Q: A lysine on one loop of the target, a CSD domain-containing protein, sits where both chains of an antibody Fv can reach it.

The target sequence is: MPRGTVKWFNENKGFGFIQQEDGPDVFAHFSEISGEGFKTLAEGDEVEFDIVEGDKGPKATNVVKVG

The starting antibody is: VH: QVQLVQSGAEVKKPGASVKVSCKAFGYTSTYYYLHWVRQAPGQGLEWVGWITPDTGVTNYAQKFQGRVTMTRDTSISTAYMELSRLRSDDTAVYYCAREELLDPENVIWGQGTMVTVSS VL: DIQMTQSPSSVSASVGDRVTIACRASESVGNDLNWYQQRPGKAPQLLIYAATNLPSGVPSRFSGSGSGTDFTLTINSLQPEDFATYYCQQDSVRGSTFGGGTKLEIK

How do the two meet?

A: With each chain numbered sequentially, not by an antibody scheme, that lysine is target K13, and it pairs with heavy-chain E99 and light-chain D91. The target also offers an aromatic surface, including F15, F17, F27, H29, F30 and F38, and a charged stretch with D55, K56 and K59. All structures and outcomes here come from comparing computed models, not from measurement.

Q: Briefly, the first step: heavy-chain Y31D with light-chain D32E and R94Y, and binding?

A: They are predicted to impair it, so the parent sequence, the best design so far, stays. Heavy-chain D31 gains a salt bridge to target K59 but loses the tyrosine's contacts with target K56 and G57. Light-chain E32 trades a hydrogen bond to target N12 for a salt bridge to K13, while light-chain Y94 still lies against target F38. The added charge pairs apparently don't repay the losses.

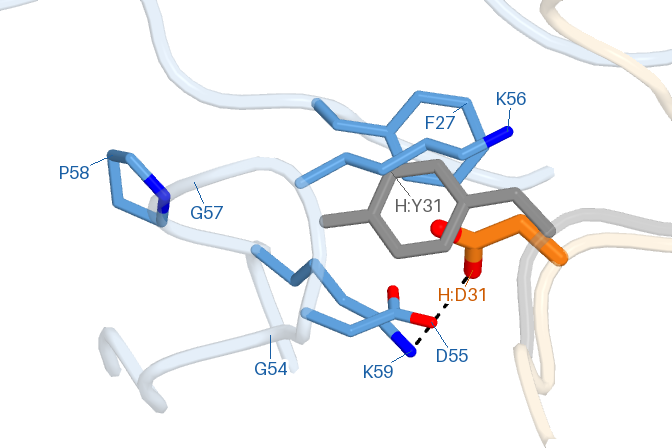
Heavy-chain Y31D near target F27, K56 and K59, with the old side chain gray, the new one orange and target residues blue. In every panel, a dashed line is a polar contact in that particular model; a bond that most other predictions lack is treated as absent in the text.

Q: What would you expect heavy-chain L101K with light-chain D32N and R94S to do to binding?

A: Probably weaken it greatly. The original residues touch target F15, N12 and F38, respectively, and the variant has no reliable placement. Putting a charge against a phenylalanine may be costly, but its share can't be separated out.

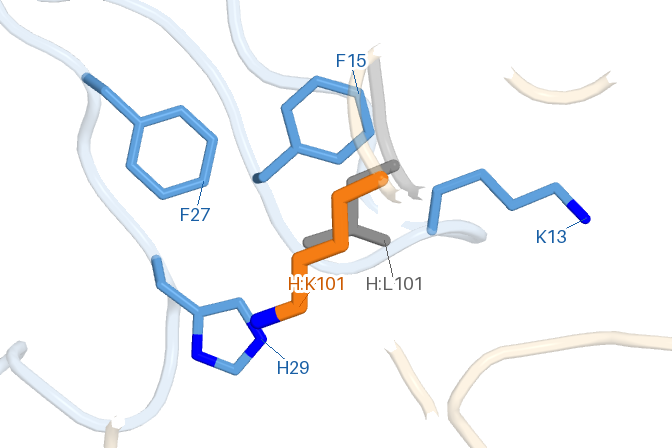
Heavy-chain L101K, overlaid on the parent pose, near target F15, F27 and H29.

Q: Does light-chain S92N help or hurt?

A: It hurts badly in the prediction. The serine rests against target N12, but with asparagine the complex can't be modelled with confidence, so there are no new contacts to explain the drop.

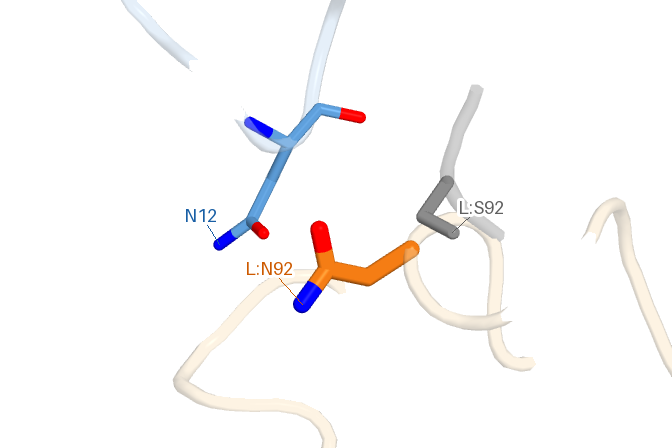
Light-chain S92N, overlaid on the parent pose, beside target N12.

Q: Is the variant with heavy-chain Y31V, L101Y and L102M and light-chain D91E worse at binding than the parent sequence?

A: Yes, it is predicted to be far worse. Heavy-chain Y101 reaches further, to target F27 and H29, and heavy-chain M102 keeps the leucine's aromatic partners, but heavy-chain V31 loses target K56. Light-chain E91 only grazes target K13, which also loses its contacts with heavy-chain E99 and light-chain V93. Loosening the hold on that lysine plausibly outweighs the extra packing.

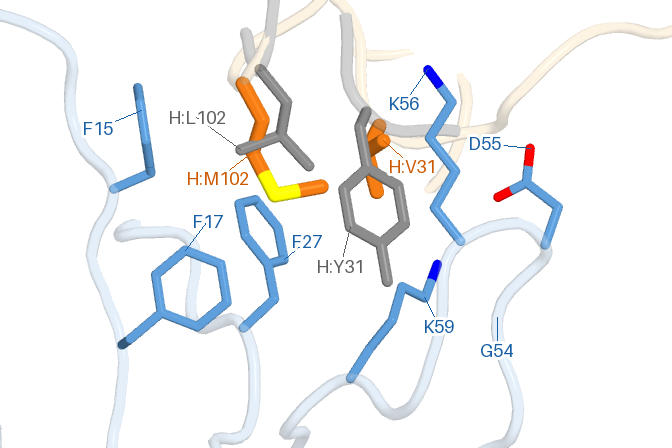
Heavy-chain Y31V and L102M near target F15, F17, F27 and K56.

Q: Would heavy-chain Y27R strengthen how the antibody grips the target?

A: No, predicted binding stays roughly where it was, and the change isn't kept. The tyrosine hydrogen-bonds to target D55 and lies against D55 and K56, whereas arginine finds no lasting partner. Those contacts seem dispensable.

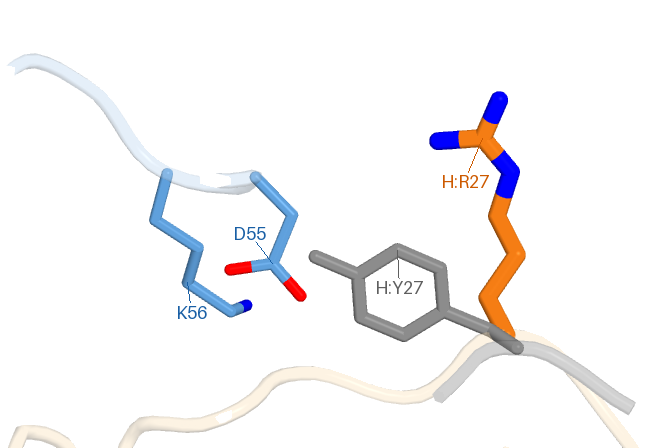
Heavy-chain Y27R near target D55 and K56.

Q: Briefly, heavy-chain L101M and binding?

A: No clear effect is predicted, so leucine stays. Methionine keeps target F15 and adds F27 and H29, and heavy-chain S29 gains a backbone hydrogen bond to target D55. However, heavy-chain W50 loses target F38 and heavy-chain T55 loses target S31, so gains and losses may cancel.

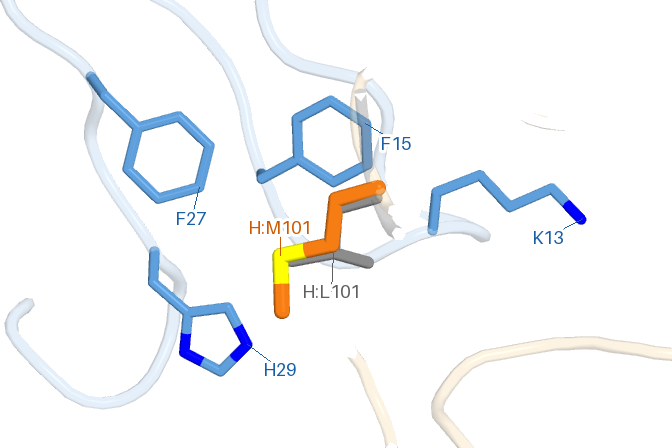
Heavy-chain L101M near target F15, F27 and H29.

Q: What would you expect from heavy-chain Y31I, T52H and L101V, if anything?

A: Weaker binding is expected, leaving the parent sequence unchanged. Heavy-chain H52 settles against target H29, and heavy-chain V101 touches target F27 as well as F15. Heavy-chain I31, though, keeps only target F27, giving up K56, G57 and K59. Tyrosine's reach and hydroxyl may be what is missed.

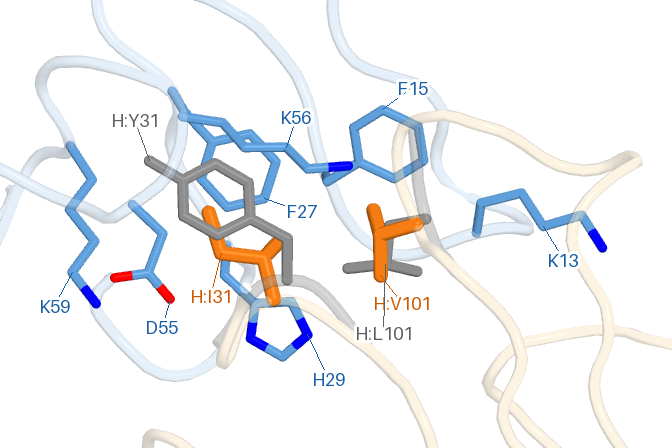
Heavy-chain Y31I and L101V near target F15, F27, K56 and K59.

Q: Do heavy-chain Y27F, S29P and T52D help or hurt?

A: They help in the prediction, and all three enter the parent sequence. Heavy-chain F27 lets go of target D55 and K56, while heavy-chain P29 nestles against D55, which the serine only brushed. Heavy-chain D52, like the threonine, hardly reaches target H29.

Elsewhere, heavy-chain D54 gains a salt bridge to target K56, although heavy-chain T30 and Y31 lose hydrogen bonds and heavy-chain W50 leaves target F38. Proline may steady the loop in a useful shape, but no single change can take the credit.

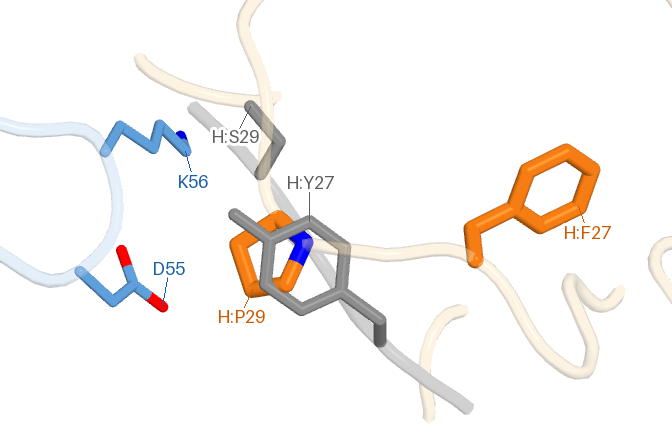
Heavy-chain S29P and Y27F near target D55 and K56.

Q: Is the heavy-chain P104E variant worse at binding than the parent sequence?

A: No, it is predicted to be better, and it is carried forward. The proline has no stable target contact, and glutamate just grazes target K13. Extra negative charge near that lysine, or a freer CDR-H3 backbone, could be responsible, but so light a contact doesn't settle it.

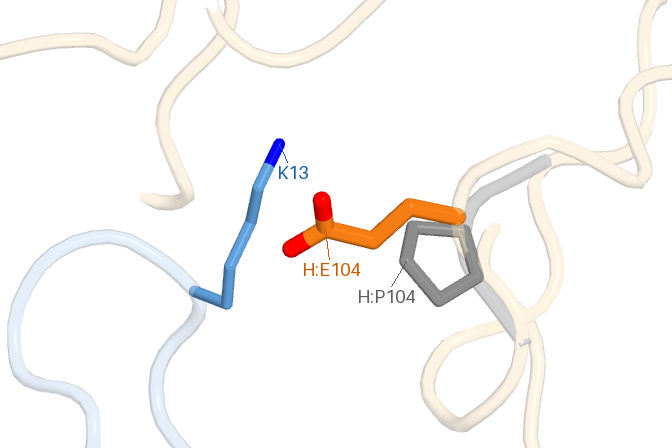
Heavy-chain P104E near target K13.

Q: Would heavy-chain D52H and T55S with light-chain V93W strengthen the grip?

A: No, the predicted grip is far weaker, with no dependable pose. Both heavy-chain positions had only glancing contacts. Light-chain V93, however, fits among target N12, K13, G14, F30 and F38, and shares a backbone hydrogen bond with N12. Tryptophan may be too bulky for that space, though it isn't tested alone.

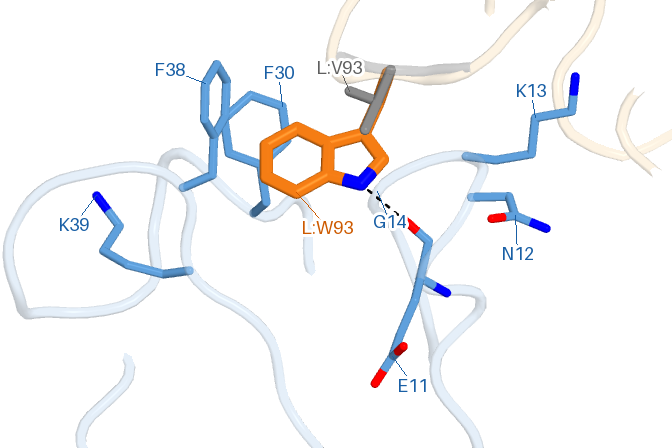
Light-chain V93W among target N12, K13, G14, F30 and F38.

Q: Briefly, heavy-chain N106V and binding?

A: It is predicted to impair it severely, so asparagine stays. Neither residue has a lasting contact with the target, yet heavy-chain L102 comes away from target F15 and F17. New contacts, including heavy-chain D103 with target W8 and heavy-chain E105 with target K13, don't compensate. The asparagine may support the loop shape that presents the leucine.

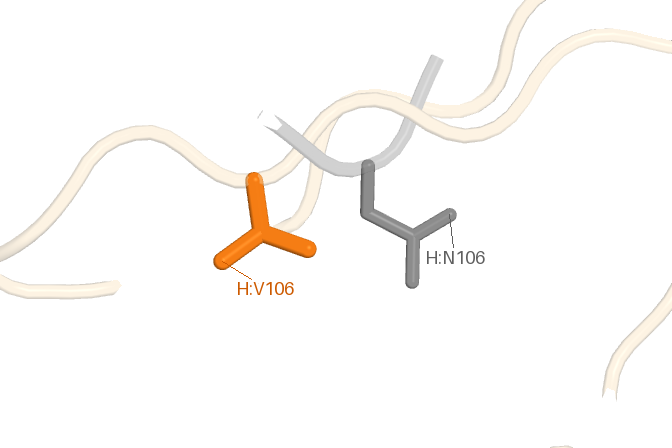
Heavy-chain N106V, with no target residue close enough to draw.

Q: What would you expect heavy-chain T30A, W50F, T55K and N59L to do to binding?

A: Probably weaken it, so none is kept. Heavy-chain K55 forms a salt bridge with target E32, and heavy-chain position 30 remains marginal. But heavy-chain F50 loses the tryptophan's contact with target F30, and both heavy-chain L59 and light-chain R94 lose target F38. Despite some new packing nearby, releasing these rings seems the likeliest cost.

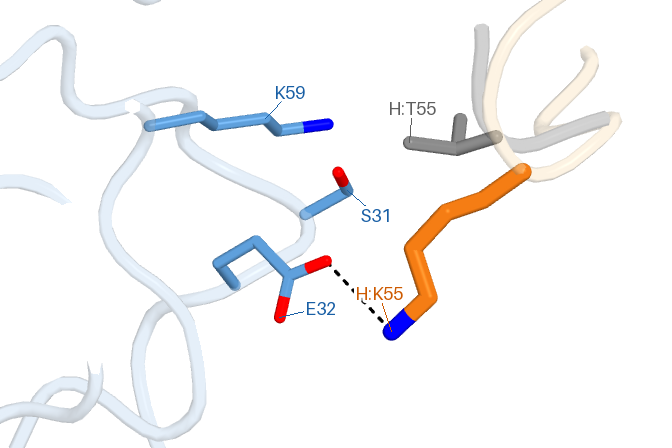
Heavy-chain T55K near target S31, E32 and K59.

Q: Do heavy-chain T30V and L34M with light-chain V29I and S92N help or hurt?

A: They help, by the prediction, and all four join the parent sequence. Light-chain N92 presses against target N12 and hydrogen-bonds to it, where the serine by now scarcely touches. Heavy-chain D52 also gains a hydrogen bond to target H29. Heavy-chain V30 still only skims target K56, while heavy-chain M34 and light-chain I29 stay off the target.

Light-chain S92N fares badly alone in the starting design, so its effect seems to depend on the accompanying or earlier changes.

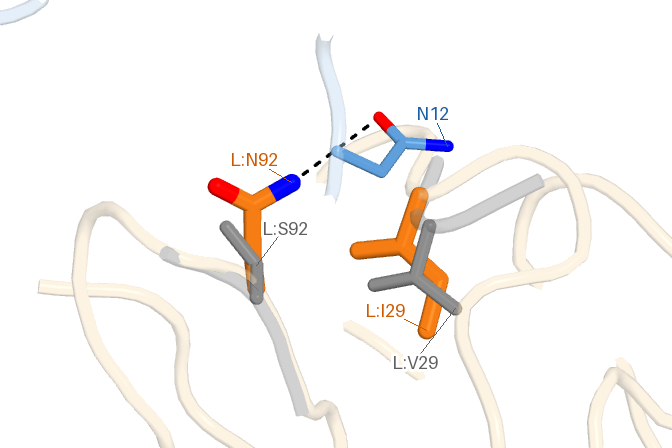
Light-chain S92N and V29I, shown with target N12.

Q: Is the variant with heavy-chain D54E and light-chain D91S and N92L worse at binding than the parent sequence?

A: Yes, it is modelled as worse and is dropped. Heavy-chain E54 still pairs with target K56 and K59 but brings its charge close to target D55. Light-chain S91 replaces the salt bridge to target K13 with hydrogen bonds, and light-chain L92 touches target N12 without the asparagine's hydrogen bond. Any of these could contribute.

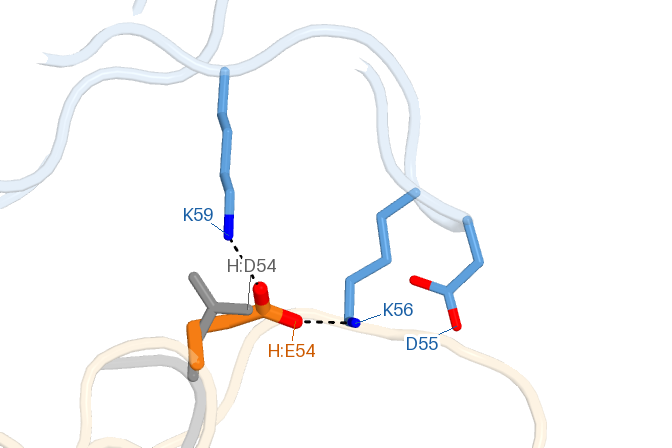
Heavy-chain D54E near target D55, K56 and K59.

Q: Would heavy-chain D54T strengthen the grip?

A: No, it sharply weakens the computed grip. Aspartate forms salt bridges with target K56 and K59, whereas neutral threonine merely brushes K59. Heavy-chain N59 also slips off target F38. As a lone change, this is good evidence that negative charge matters here.

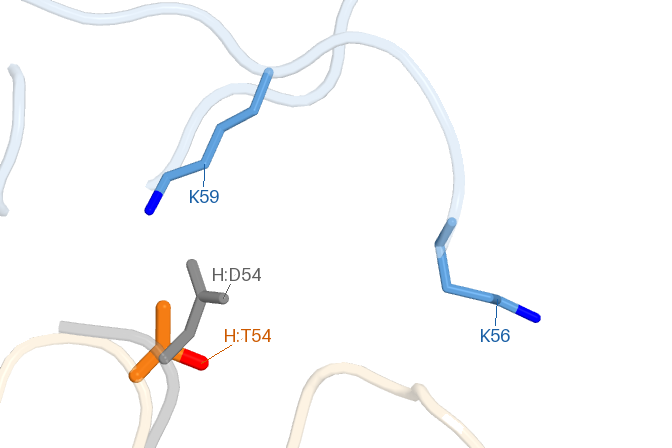
Heavy-chain D54T near target K56 and K59.

Q: Briefly, heavy-chain P29S, T55I and E99D, and binding?

A: They are predicted to impair it greatly. Heavy-chain S29 loses the proline's contact with target D55. Heavy-chain I55 moves against target H29, which loses its hydrogen bond to heavy-chain D52. Heavy-chain D99 keeps the salt bridge to target K13, but heavy-chain L102 leaves target F17. The shorter acid or the bulkier isoleucine may shift the fit.

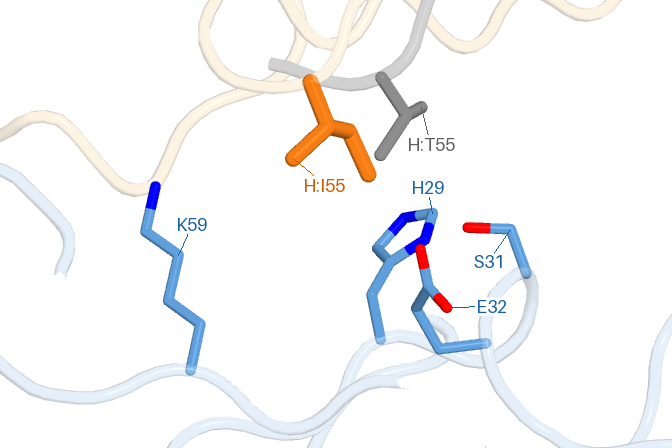
Heavy-chain T55I near target H29, S31, E32 and K59.

Q: Which design comes out best?

A: The one from step thirteen, predicted to bind far better than the start, with a confidently modelled interface. It carries heavy-chain Y27F, S29P, T30V, L34M, T52D and P104E, plus light-chain V29I and S92N.

Its sequence is: VH: QVQLVQSGAEVKKPGASVKVSCKAFGFTPVYYYMHWVRQAPGQGLEWVGWIDPDTGVTNYAQKFQGRVTMTRDTSISTAYMELSRLRSDDTAVYYCAREELLDEENVIWGQGTMVTVSS VL: DIQMTQSPSSVSASVGDRVTIACRASESIGNDLNWYQQRPGKAPQLLIYAATNLPSGVPSRFSGSGSGTDFTLTINSLQPEDFATYYCQQDNVRGSTFGGGTKLEIK

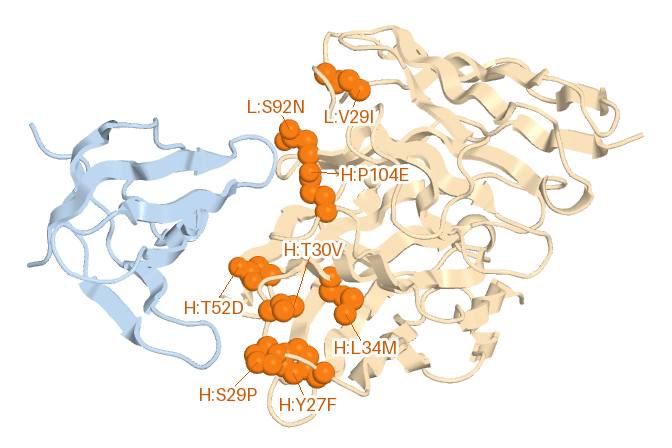
The whole final complex, with the target pale blue, the antibody pale orange and side chains that differ from the start as orange spheres.

Q: What does this target want from a binder?

A: The predictions favor acids facing its lysines: heavy-chain D54 at target K56 and K59, and heavy-chain E99 and light-chain D91 at target K13, with heavy-chain E104 nearby. They favor hydrophobic cover for its rings: heavy-chain L101 and L102 over target F15 and F17, heavy-chain Y31 on target F27, heavy-chain W50 on target F30, and a compact light-chain V93 against target F30 and F38. Heavy-chain N59 and light-chain R94 also flank that F38. Hydrogen-bonding side chains complete the fit, with light-chain D32 and N92 at target N12, and heavy-chain Y33 and D52 at target H29.

They argue against neutralizing heavy-chain D54 or putting valine at heavy-chain 106. Less certainly, since the changes come in groups, they disfavor shrinking heavy-chain Y31 or W50, altering light-chain D91 and enlarging light-chain V93. In these models, a new contact seldom pays if it loosens the hold on the target's lysines or phenylalanines.